Changing a minibinder one residue at a time against a cupin domain protein

The target is a cupin domain-containing protein from an Anaerolineales bacterium: MSEKKVLDNIMNREGGIPRALNVGIEGRVYHGDHSTAMVAYFEPNAGGKLHQHPQEQWGFVIEGSGWRVHEDHEIPCQKGDFWVTPGGILHTVRAGAEGLVLLDIFAPAREDYRQSGAGWGDAKMQD

The starting design is an 85-residue minibinder: GFPGFEDMTPEEQIEFLREQNREDYDRFERLIRRQERARRRGDGAGRRRQLRKARRLDRRLIRTMRLYNEARAELRAELAAEANQ

Structure prediction before any mutation:
């Protein structure tokens, strides 16, 4: 009989595998067998870089608000919103004036995220 | 490095690095959009050219981010020390 544990609290900035994503954006990464979860903590107005990767990506706004940024348009988002971005689509997120806490889930897993590091990983994958 | 950076206070460093990051990311986004357009039209050489530029800029962005996080840590240490006086 396996024990069930809470993996972590999404507001805990000390869990998971740390990943520095950009000025003003910290990430904490957790792996399942077939997927990767990352909690991203954005300072007010911080934005990620436009990137793409083969994994599809679910996004969930846990706190705050911002914009989903795509190649040629932006879509506002706020606490409670969630979406899926197909693999291969240029995308990022920019926080609004109150900041943003975003849960990202990638499927299949982001193998490049299994160790601590910096950046979003996409530039190296495009090589 | 940036000239005069080590003479700045942590607050000054933080603001300087935010501005550097904003400028470099605007450039980076333009390069990423160019490489995507080249990919869609089948221009492999053009795509590779834009990616090389983006990769160099990405290394600079990562360095800026690390300096920012160091300045943030320094500011927190100073504030903690002042609170204990």
């Amino acid at each position: 009989m396996s024990e069930k544990k809470v993996l972590d609290n999404i507001m805990n900035r000390e869990g998971g595998i740390p990943r520095a994503l950009n000025v003003g954006i910290e990430g904490r990464v957790y792996h399942g067998d077939h997927s990767t979860a990352m909690v991203a903590y954005f300072e007010p107005n911080a934005g990620g870089k436009l990137h793409q990767h083969p994994q599809e990506q679910w996004g969930f706004v846990i706190e705050g608000s911002g914009w989903r940024v795509h190649e040629d348009h932006e879509i506002p988002c706020q606490k409670g919103d969630f979406w899926v971005t197909p693999g291969g689509i240029l995308h990022t997120v920019r926080a609004g004036a109150e900041g943003l806490v975003l849960l990202d889930i990638f499927a299949p897993a982001r193998e490049d995220y299994r160790q601590s590091g910096a950046g979003w990983g996409d530039a190296k994958m495009q090589d | 490095g940036f000239p005069g950076f080590e003479d700045m206070t942590p607050e000054e460093q933080i603001e300087f690095l935010r501005e550097q990051n904003r400028e470099d990311y605007d450039r980076f986004e333009r390069l990423i959009r160019r490489q995507e357009r080249a990919r869609r039209r089948g221009d492999g050489a053009g795509r590779r050219r834009q990616l090389r530029k983006a990769r160099r800029l990405d290394r600079r962005l990562i360095r800026t981010m690390r300096l920012y996080n160091e300045a943030r840590a320094e500011l927190r240490a100073e504030l903690a020390a002042e609170a204990n006086q």

Two binder helices meet a site made largely of target loops. Target Glu43 and Glu71 pair with binder arginines, while target Lys49 pairs with binder Asp58. Among these charges, target Val23, Leu50 and Leu90 offer nonpolar surface. All structures here are computed, and each effect reflects how a prediction rates the interface, with nothing measured.

1. The first mutant carries p.Glu29Leu in helix 1, where the glutamate only grazes target Gly48 and Leu50. The predicted effect is strongly negative. The binder can no longer be placed reliably on the target, which such faint contacts do not explain; the position may need a polar side chain.

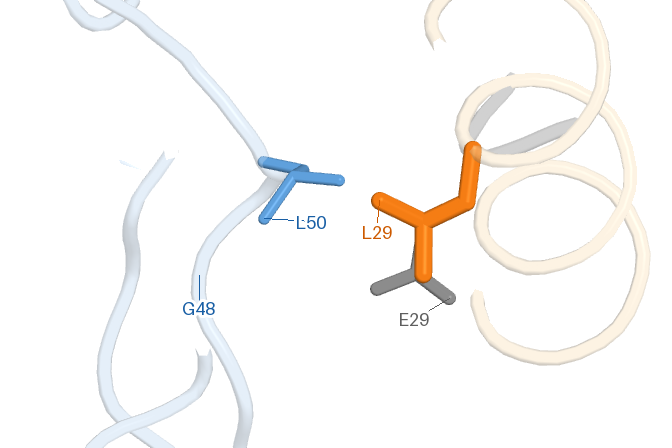
The p.Glu29Leu change is overlaid on the earlier pose, with the old side chain gray, the new one orange, and target Gly48 and Leu50 blue. These views use one predicted model apiece and draw its polar contacts as dashes; some don't hold up in repeat predictions, and the text doesn't count them.

2. The change p.Phe28Met replaces a helix 1 ring that rests against target Lys49. This mutant comes out far behind in the prediction, with no dependable binding geometry. A flat ring may support the hydrocarbon stem of the lysine better than a flexible chain can.

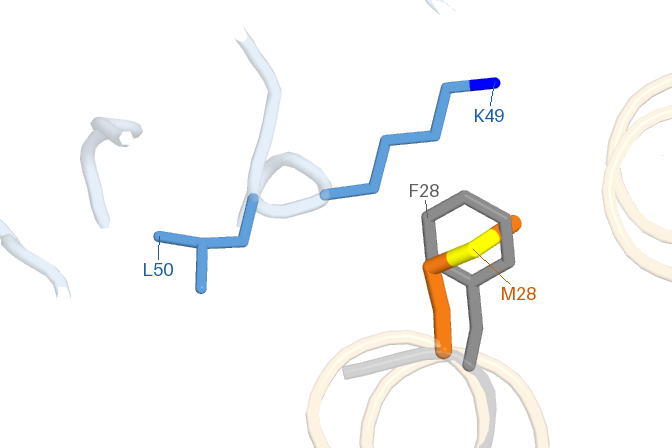
The p.Phe28Met change is overlaid near target Lys49 and Leu50.

3. In helix 1, p.Glu36His alters a glutamate that touches target Leu90 and Glu71, close to the latter's negative charge. The predicted effect is about neutral, and the change is not kept. Histidine hydrogen-bonds to target Glu71 but loses the Leu90 contact, so relief from repulsion may be offset by poorer packing.

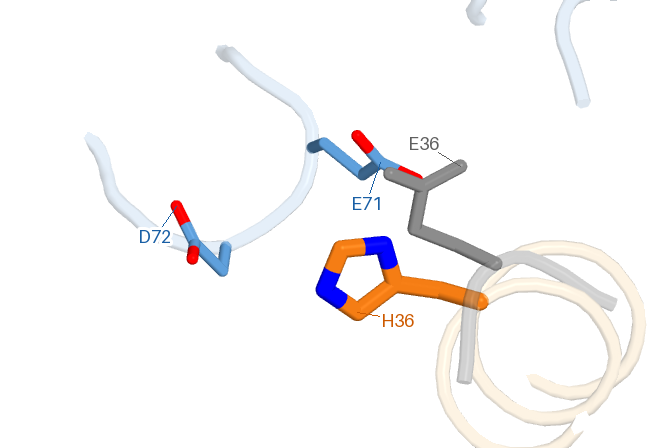
The p.Glu36His change is shown in the new pose with target Glu71 and Asp72.

4. Binder Arg72, in helix 2, forms a salt bridge with target Glu43. With p.Arg72His, the design comes out far behind in the prediction, and its placement becomes uncertain. Histidine is shorter and mostly uncharged, so it probably cannot sustain the ion pair.

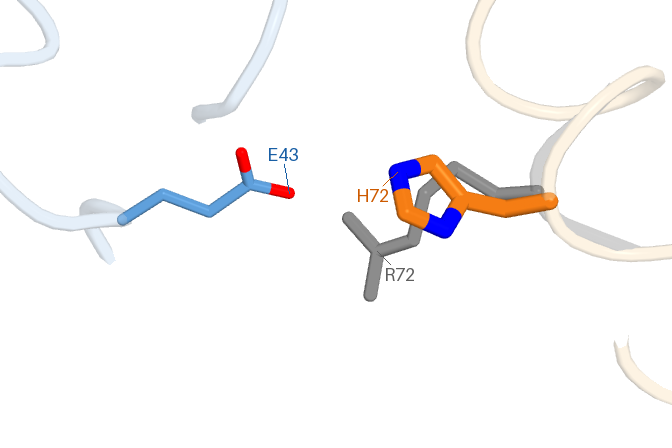
The p.Arg72His change is overlaid beside target Glu43.

5. At the same position, p.Arg72Asp exchanges the partner of target Glu43 for an aspartate. The predicted effect is large and negative. No trustworthy complex emerges, plausibly because an attraction has become a repulsion. Both replacements point to a need for a long, positive side chain.

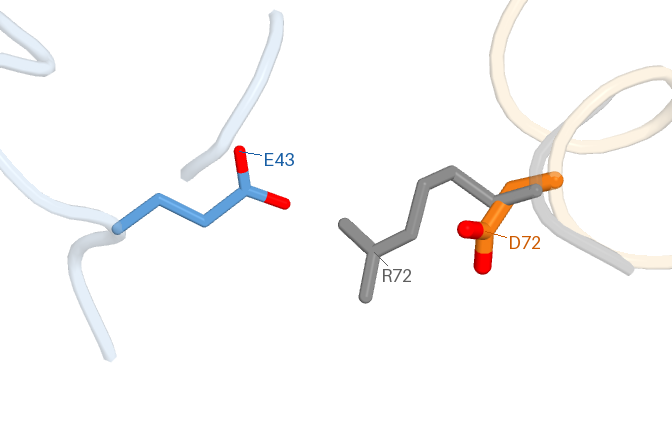
Target Glu43 appears with an overlay of p.Arg72Asp.

6. The change p.Asp58Glu lengthens the helix 2 acid that forms a salt bridge with target Lys49. In the prediction it comes out far behind, without a settled binding mode. Since the charge is unchanged, the likely issue is geometry: one extra methylene may put the carboxylate out of position.

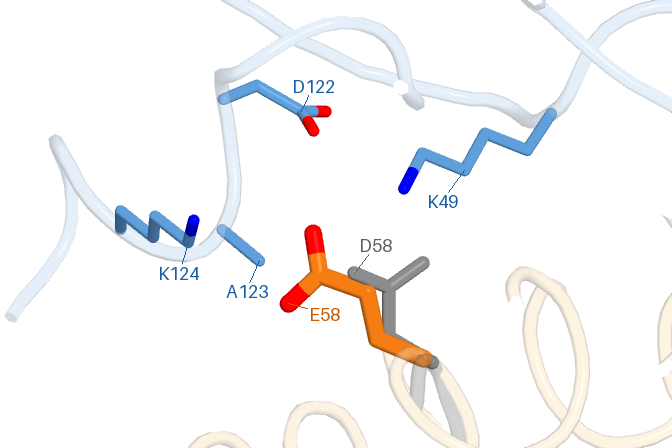
The p.Asp58Glu change is overlaid near target Lys49, Asp122 and Lys124.

7. Next is p.Tyr68Val in helix 2, where tyrosine lies against target Val23 and Glu43 and hydrogen-bonds to the latter. The predicted effect is sharply negative, leaving the arrangement of the chains in doubt. Valine lacks the ring's reach and its hydroxyl, and is less suited to a helix; any of these could contribute.

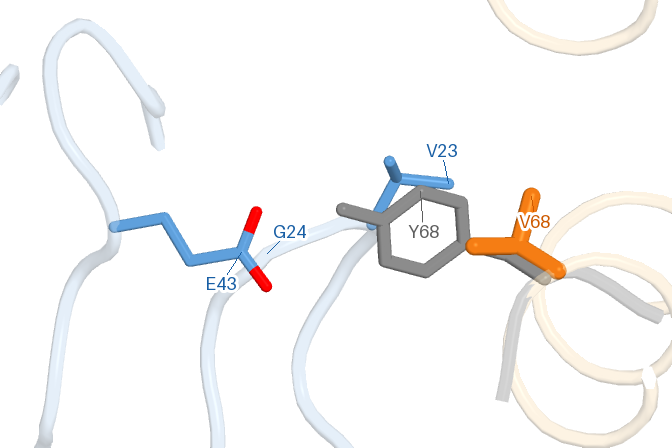
The p.Tyr68Val change is overlaid beside target Val23, Gly24 and Glu43.

8. Binder Tyr25, in helix 1, touches target Asn22 and Lys49 and hydrogen-bonds to the asparagine. The p.Tyr25Lys mutant comes out a long way behind in the prediction. Its contacts cannot be read with confidence, but a positive charge next to target Lys49 is a plausible cause.

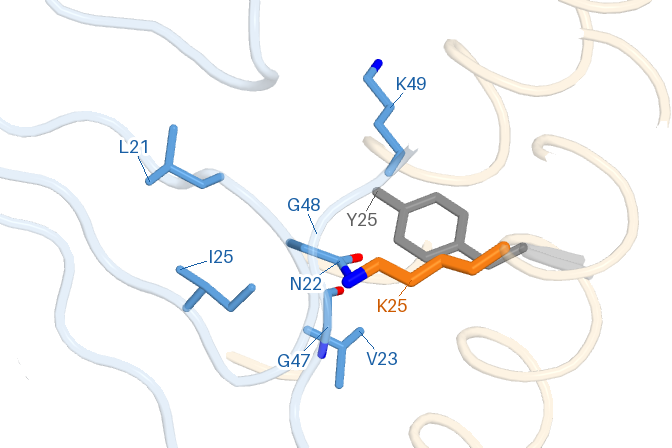
An overlay of p.Tyr25Lys includes target Asn22, Gly47, Gly48 and Lys49.

9. The change p.Arg55Met affects a helix 2 arginine that forms a salt bridge with target Asp127. Its predicted effect is strongly negative, and the binder finds no convincing position. Methionine keeps much of the length, which suggests that the charged, polar tip of arginine matters.

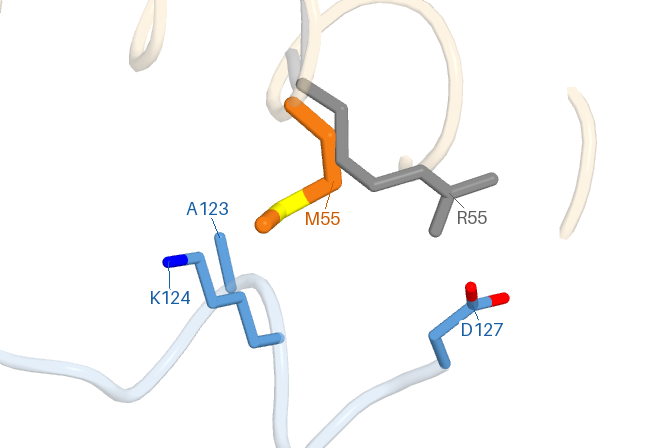
The p.Arg55Met change is overlaid near target Ala123, Lys124 and Asp127.

10. With p.Tyr68His, a different ring replaces the tyrosine that contacts target Val23 and hydrogen-bonds to Glu43. The mutant comes out far behind in the prediction, and the complex is poorly defined. Histidine can donate a hydrogen bond, but it may be too short to serve both target residues as tyrosine does.

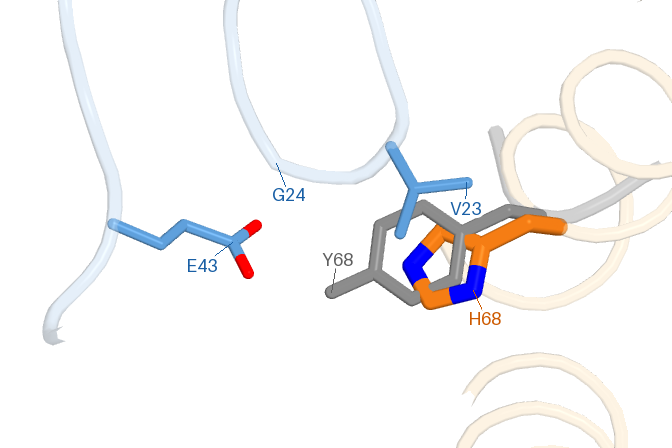
Target Val23, Gly24 and Glu43 appear with an overlay of p.Tyr68His.

11. The change p.Phe28Leu puts a branched side chain in place of the ring lying against target Lys49. The predicted effect is heavily negative, with no reliable fit to the target. As leucine and methionine are both nonpolar, this position seems to depend on the size or flatness of phenylalanine.

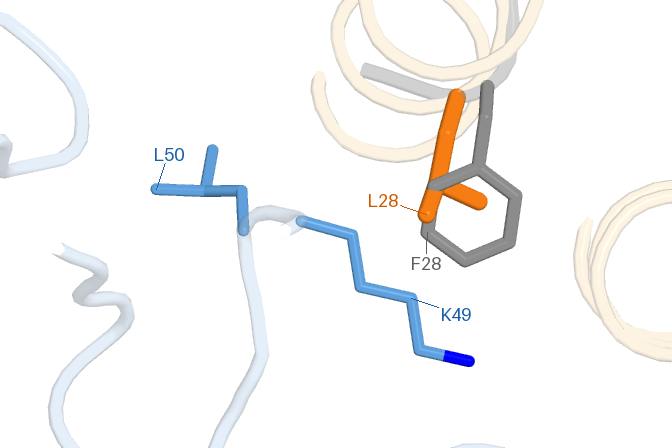
The p.Phe28Leu change is overlaid beside target Lys49 and Leu50.

12. In helix 1, p.Arg40Phe replaces an arginine that forms a salt bridge with target Glu71. This design comes out far behind in the prediction and cannot be positioned with any certainty. Loss of the charge pair is the simplest explanation. The starting sequence is still the best design so far.

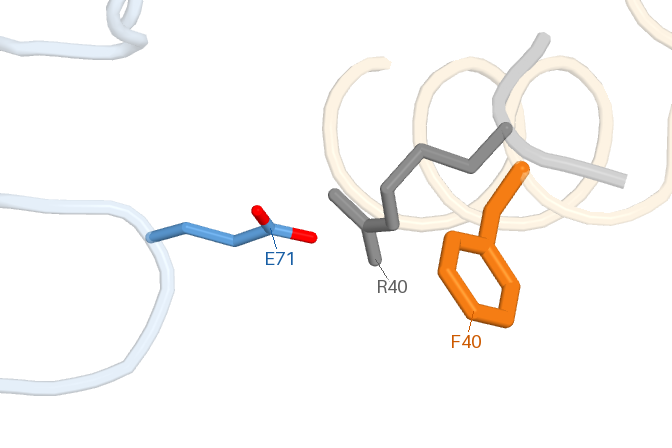
An overlay of p.Arg40Phe is shown with target Glu71.

13. Binder Ile32, in helix 1, sits against target Leu50 and Leu90. For p.Ile32Met, the predicted effect is positive, and this becomes the best design so far. Methionine retains both contacts and also reaches target Met125. Elsewhere, binder Gln35 gains a hydrogen bond to target Gln52, and binder Asp58 adds close contact with target Lys49. A longer, unbranched chain probably fills this nonpolar patch more completely.

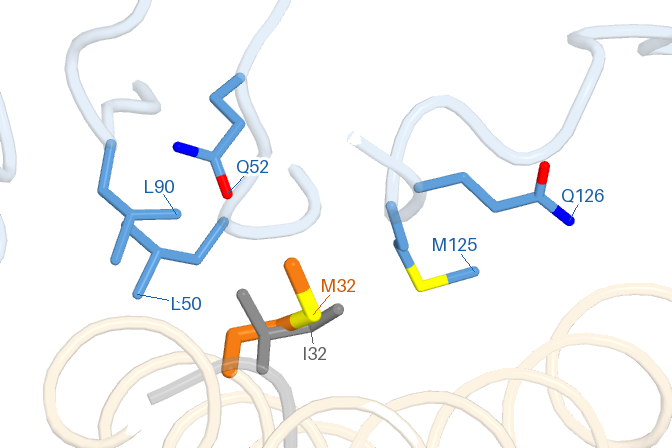
The p.Ile32Met change is shown with target Leu50, Gln52, Leu90 and Met125.

14. On that new background, p.Met32Phe replaces the methionine touching target Leu50, Leu90 and Met125. It comes out far behind in the prediction, so Met32 stays. There is no credible complex to inspect, but a broad, rigid ring may not fit a space that accepts isoleucine and methionine.

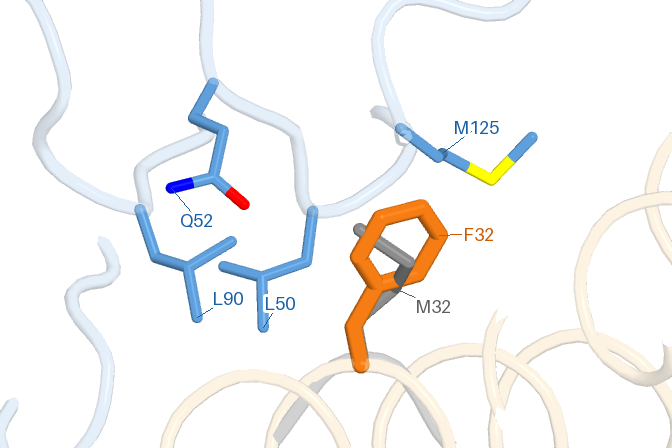
The p.Met32Phe change is overlaid among target Leu50, Gln52, Leu90 and Met125.

15. The change p.Glu36Asp shortens an acid that now hydrogen-bonds to target Gln52 as well as touching Glu71 and Leu90. The predicted effect is negative, and glutamate is retained. Aspartate keeps the hydrogen bond and the Leu90 contact, but no longer rests against target Glu71, although their charges stay close. It appears to give up packing without escaping the repulsion.

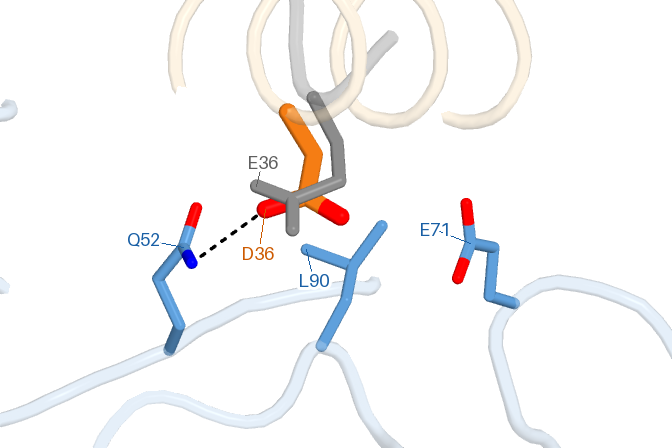
The p.Glu36Asp change is shown with target Gln52, Glu71 and Leu90.

16. In the best design so far, binder Tyr25 lies along target Gly47, Gly48 and Lys49 and hydrogen-bonds to the Gly48 backbone. The p.Tyr25Leu mutant comes out far ahead in the prediction, and the change is carried forward with Met32. Leucine touches only target Lys49, so the contacts alone do not explain the gain. A compact, helix-friendly side chain may sit more easily against this loop, without the charge that lysine brings.

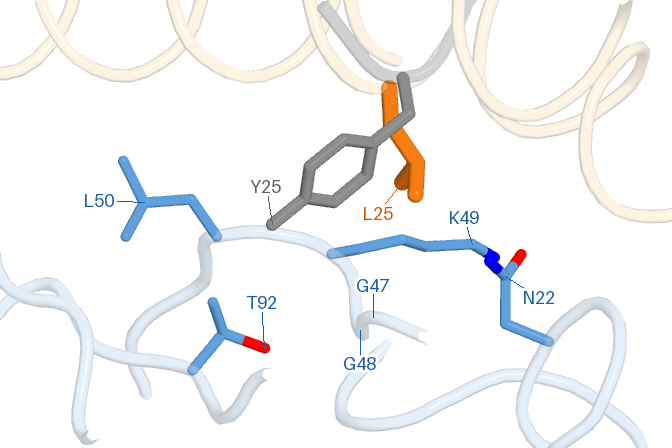
The p.Tyr25Leu change is shown with target Asn22, Gly47, Gly48 and Lys49.

17. In helix 2, p.Met65Trp replaces a methionine that spans target Ala20, Leu21, Asn22 and Val23. The predicted effect is strongly negative, and the change is dropped. The binding geometry becomes uncertain, perhaps because the bulky indole holds the helix away from the target strand.

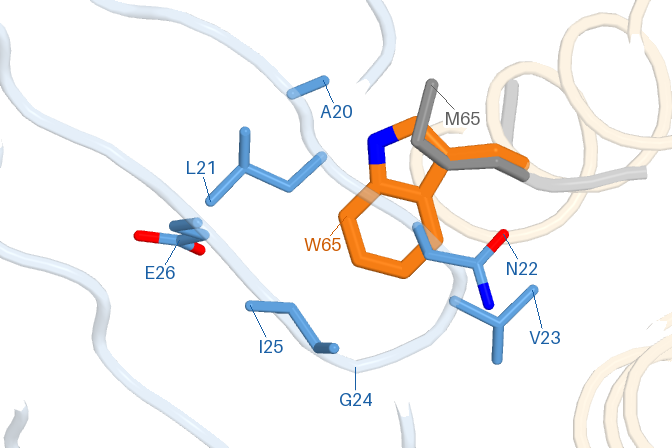
The p.Met65Trp change is overlaid along target Ala20 through Glu26.

18. The change p.Glu29Asn alters a helix 1 glutamate that now rests against target Leu50. This mutant comes out ahead in the prediction and becomes the best design so far. Asparagine keeps that contact and adds a hydrogen bond to the Leu50 backbone. Binder Leu25 also gains contact with target Gly48, while binder Glu36 loses contact with target Leu90. The backbone bond is a likely source of the gain, and the leucine side chain tried here earlier cannot make one.

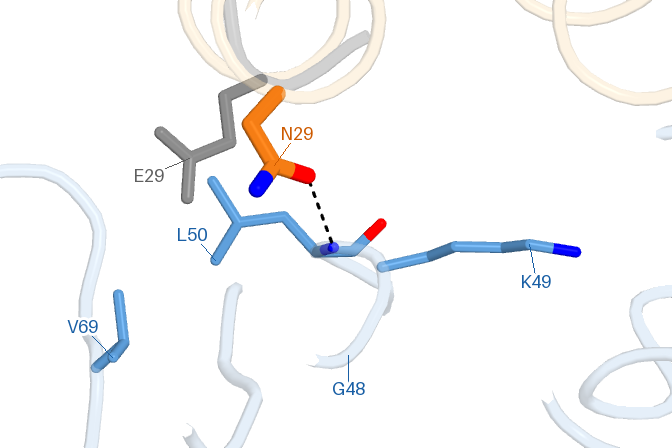
The p.Glu29Asn change is shown with target Gly48, Lys49, Leu50 and Val69.

19. With p.Tyr68Asp, an acid replaces the tyrosine that still touches target Val23 and hydrogen-bonds to Glu43. The predicted effect is negative, so tyrosine stays. Aspartate touches Val23 but loses the interactions with Glu43, while binder Arg48 gains contact with target Asp127. Like valine and histidine, it probably lacks the necessary reach. Its milder setback comes on a different background, so it need not be the better substitute.

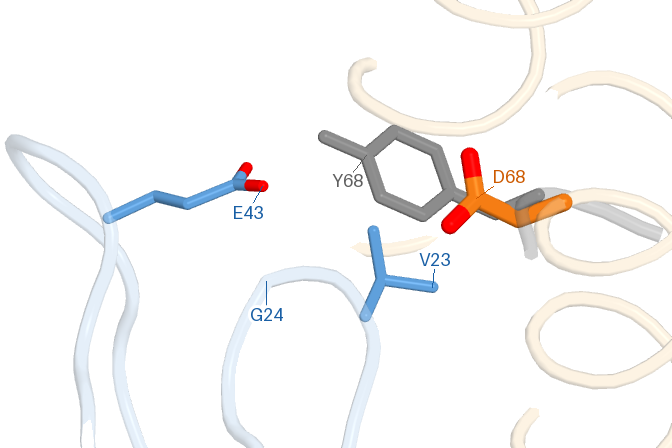
The p.Tyr68Asp change is shown with target Val23, Gly24 and Glu43.

The best design overall combines p.Tyr25Leu, p.Glu29Asn and p.Ile32Met. It comes out far ahead of the start in the prediction, with a confidently modelled interface.

Its sequence is: GFPGFEDMTPEEQIEFLREQNREDLDRFNRLMRRQERARRRGDGAGRRRQLRKARRLDRRLIRTMRLYNEARAELRAELAAEANQ

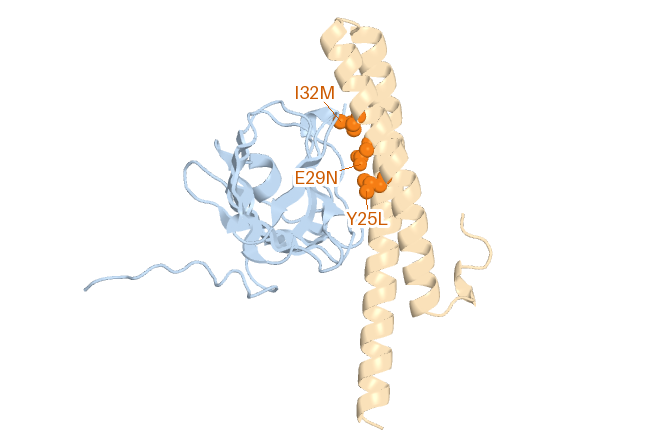
The final complex shows the target in pale blue and the binder in pale orange, with binder Leu25, Asn29 and Met32 as orange spheres.

For this target, the predictions favor a helix 1 face that fits closely against the target loop from Gly47 to Leu50. That means a compact nonpolar leucine at binder position 25, a phenylalanine ring at 28 against target Lys49, and an asparagine at 29 that bonds to the backbone. At position 32, a flexible methionine spans target Leu50, Leu90 and Met125. On helix 2, the predictions favor slender Met65 along the target strand and Tyr68 reaching both target Val23 and Glu43.

Around this core, they favor keeping the charge pairs: binder Arg40 with target Glu71, binder Arg72 with target Glu43, and the short binder Asp58 with target Lys49. Arginine is also preferred to methionine at binder position 55, although in the final model it lies against target Met125 and no longer pairs with Asp127. The changes to avoid are those that remove these arginines, put bulky rings at 32 or 65, place a positive charge at 25 or leucine at 29, shrink the aromatic residues at 28 and 68, or alter the length of the acids at 36 and 58.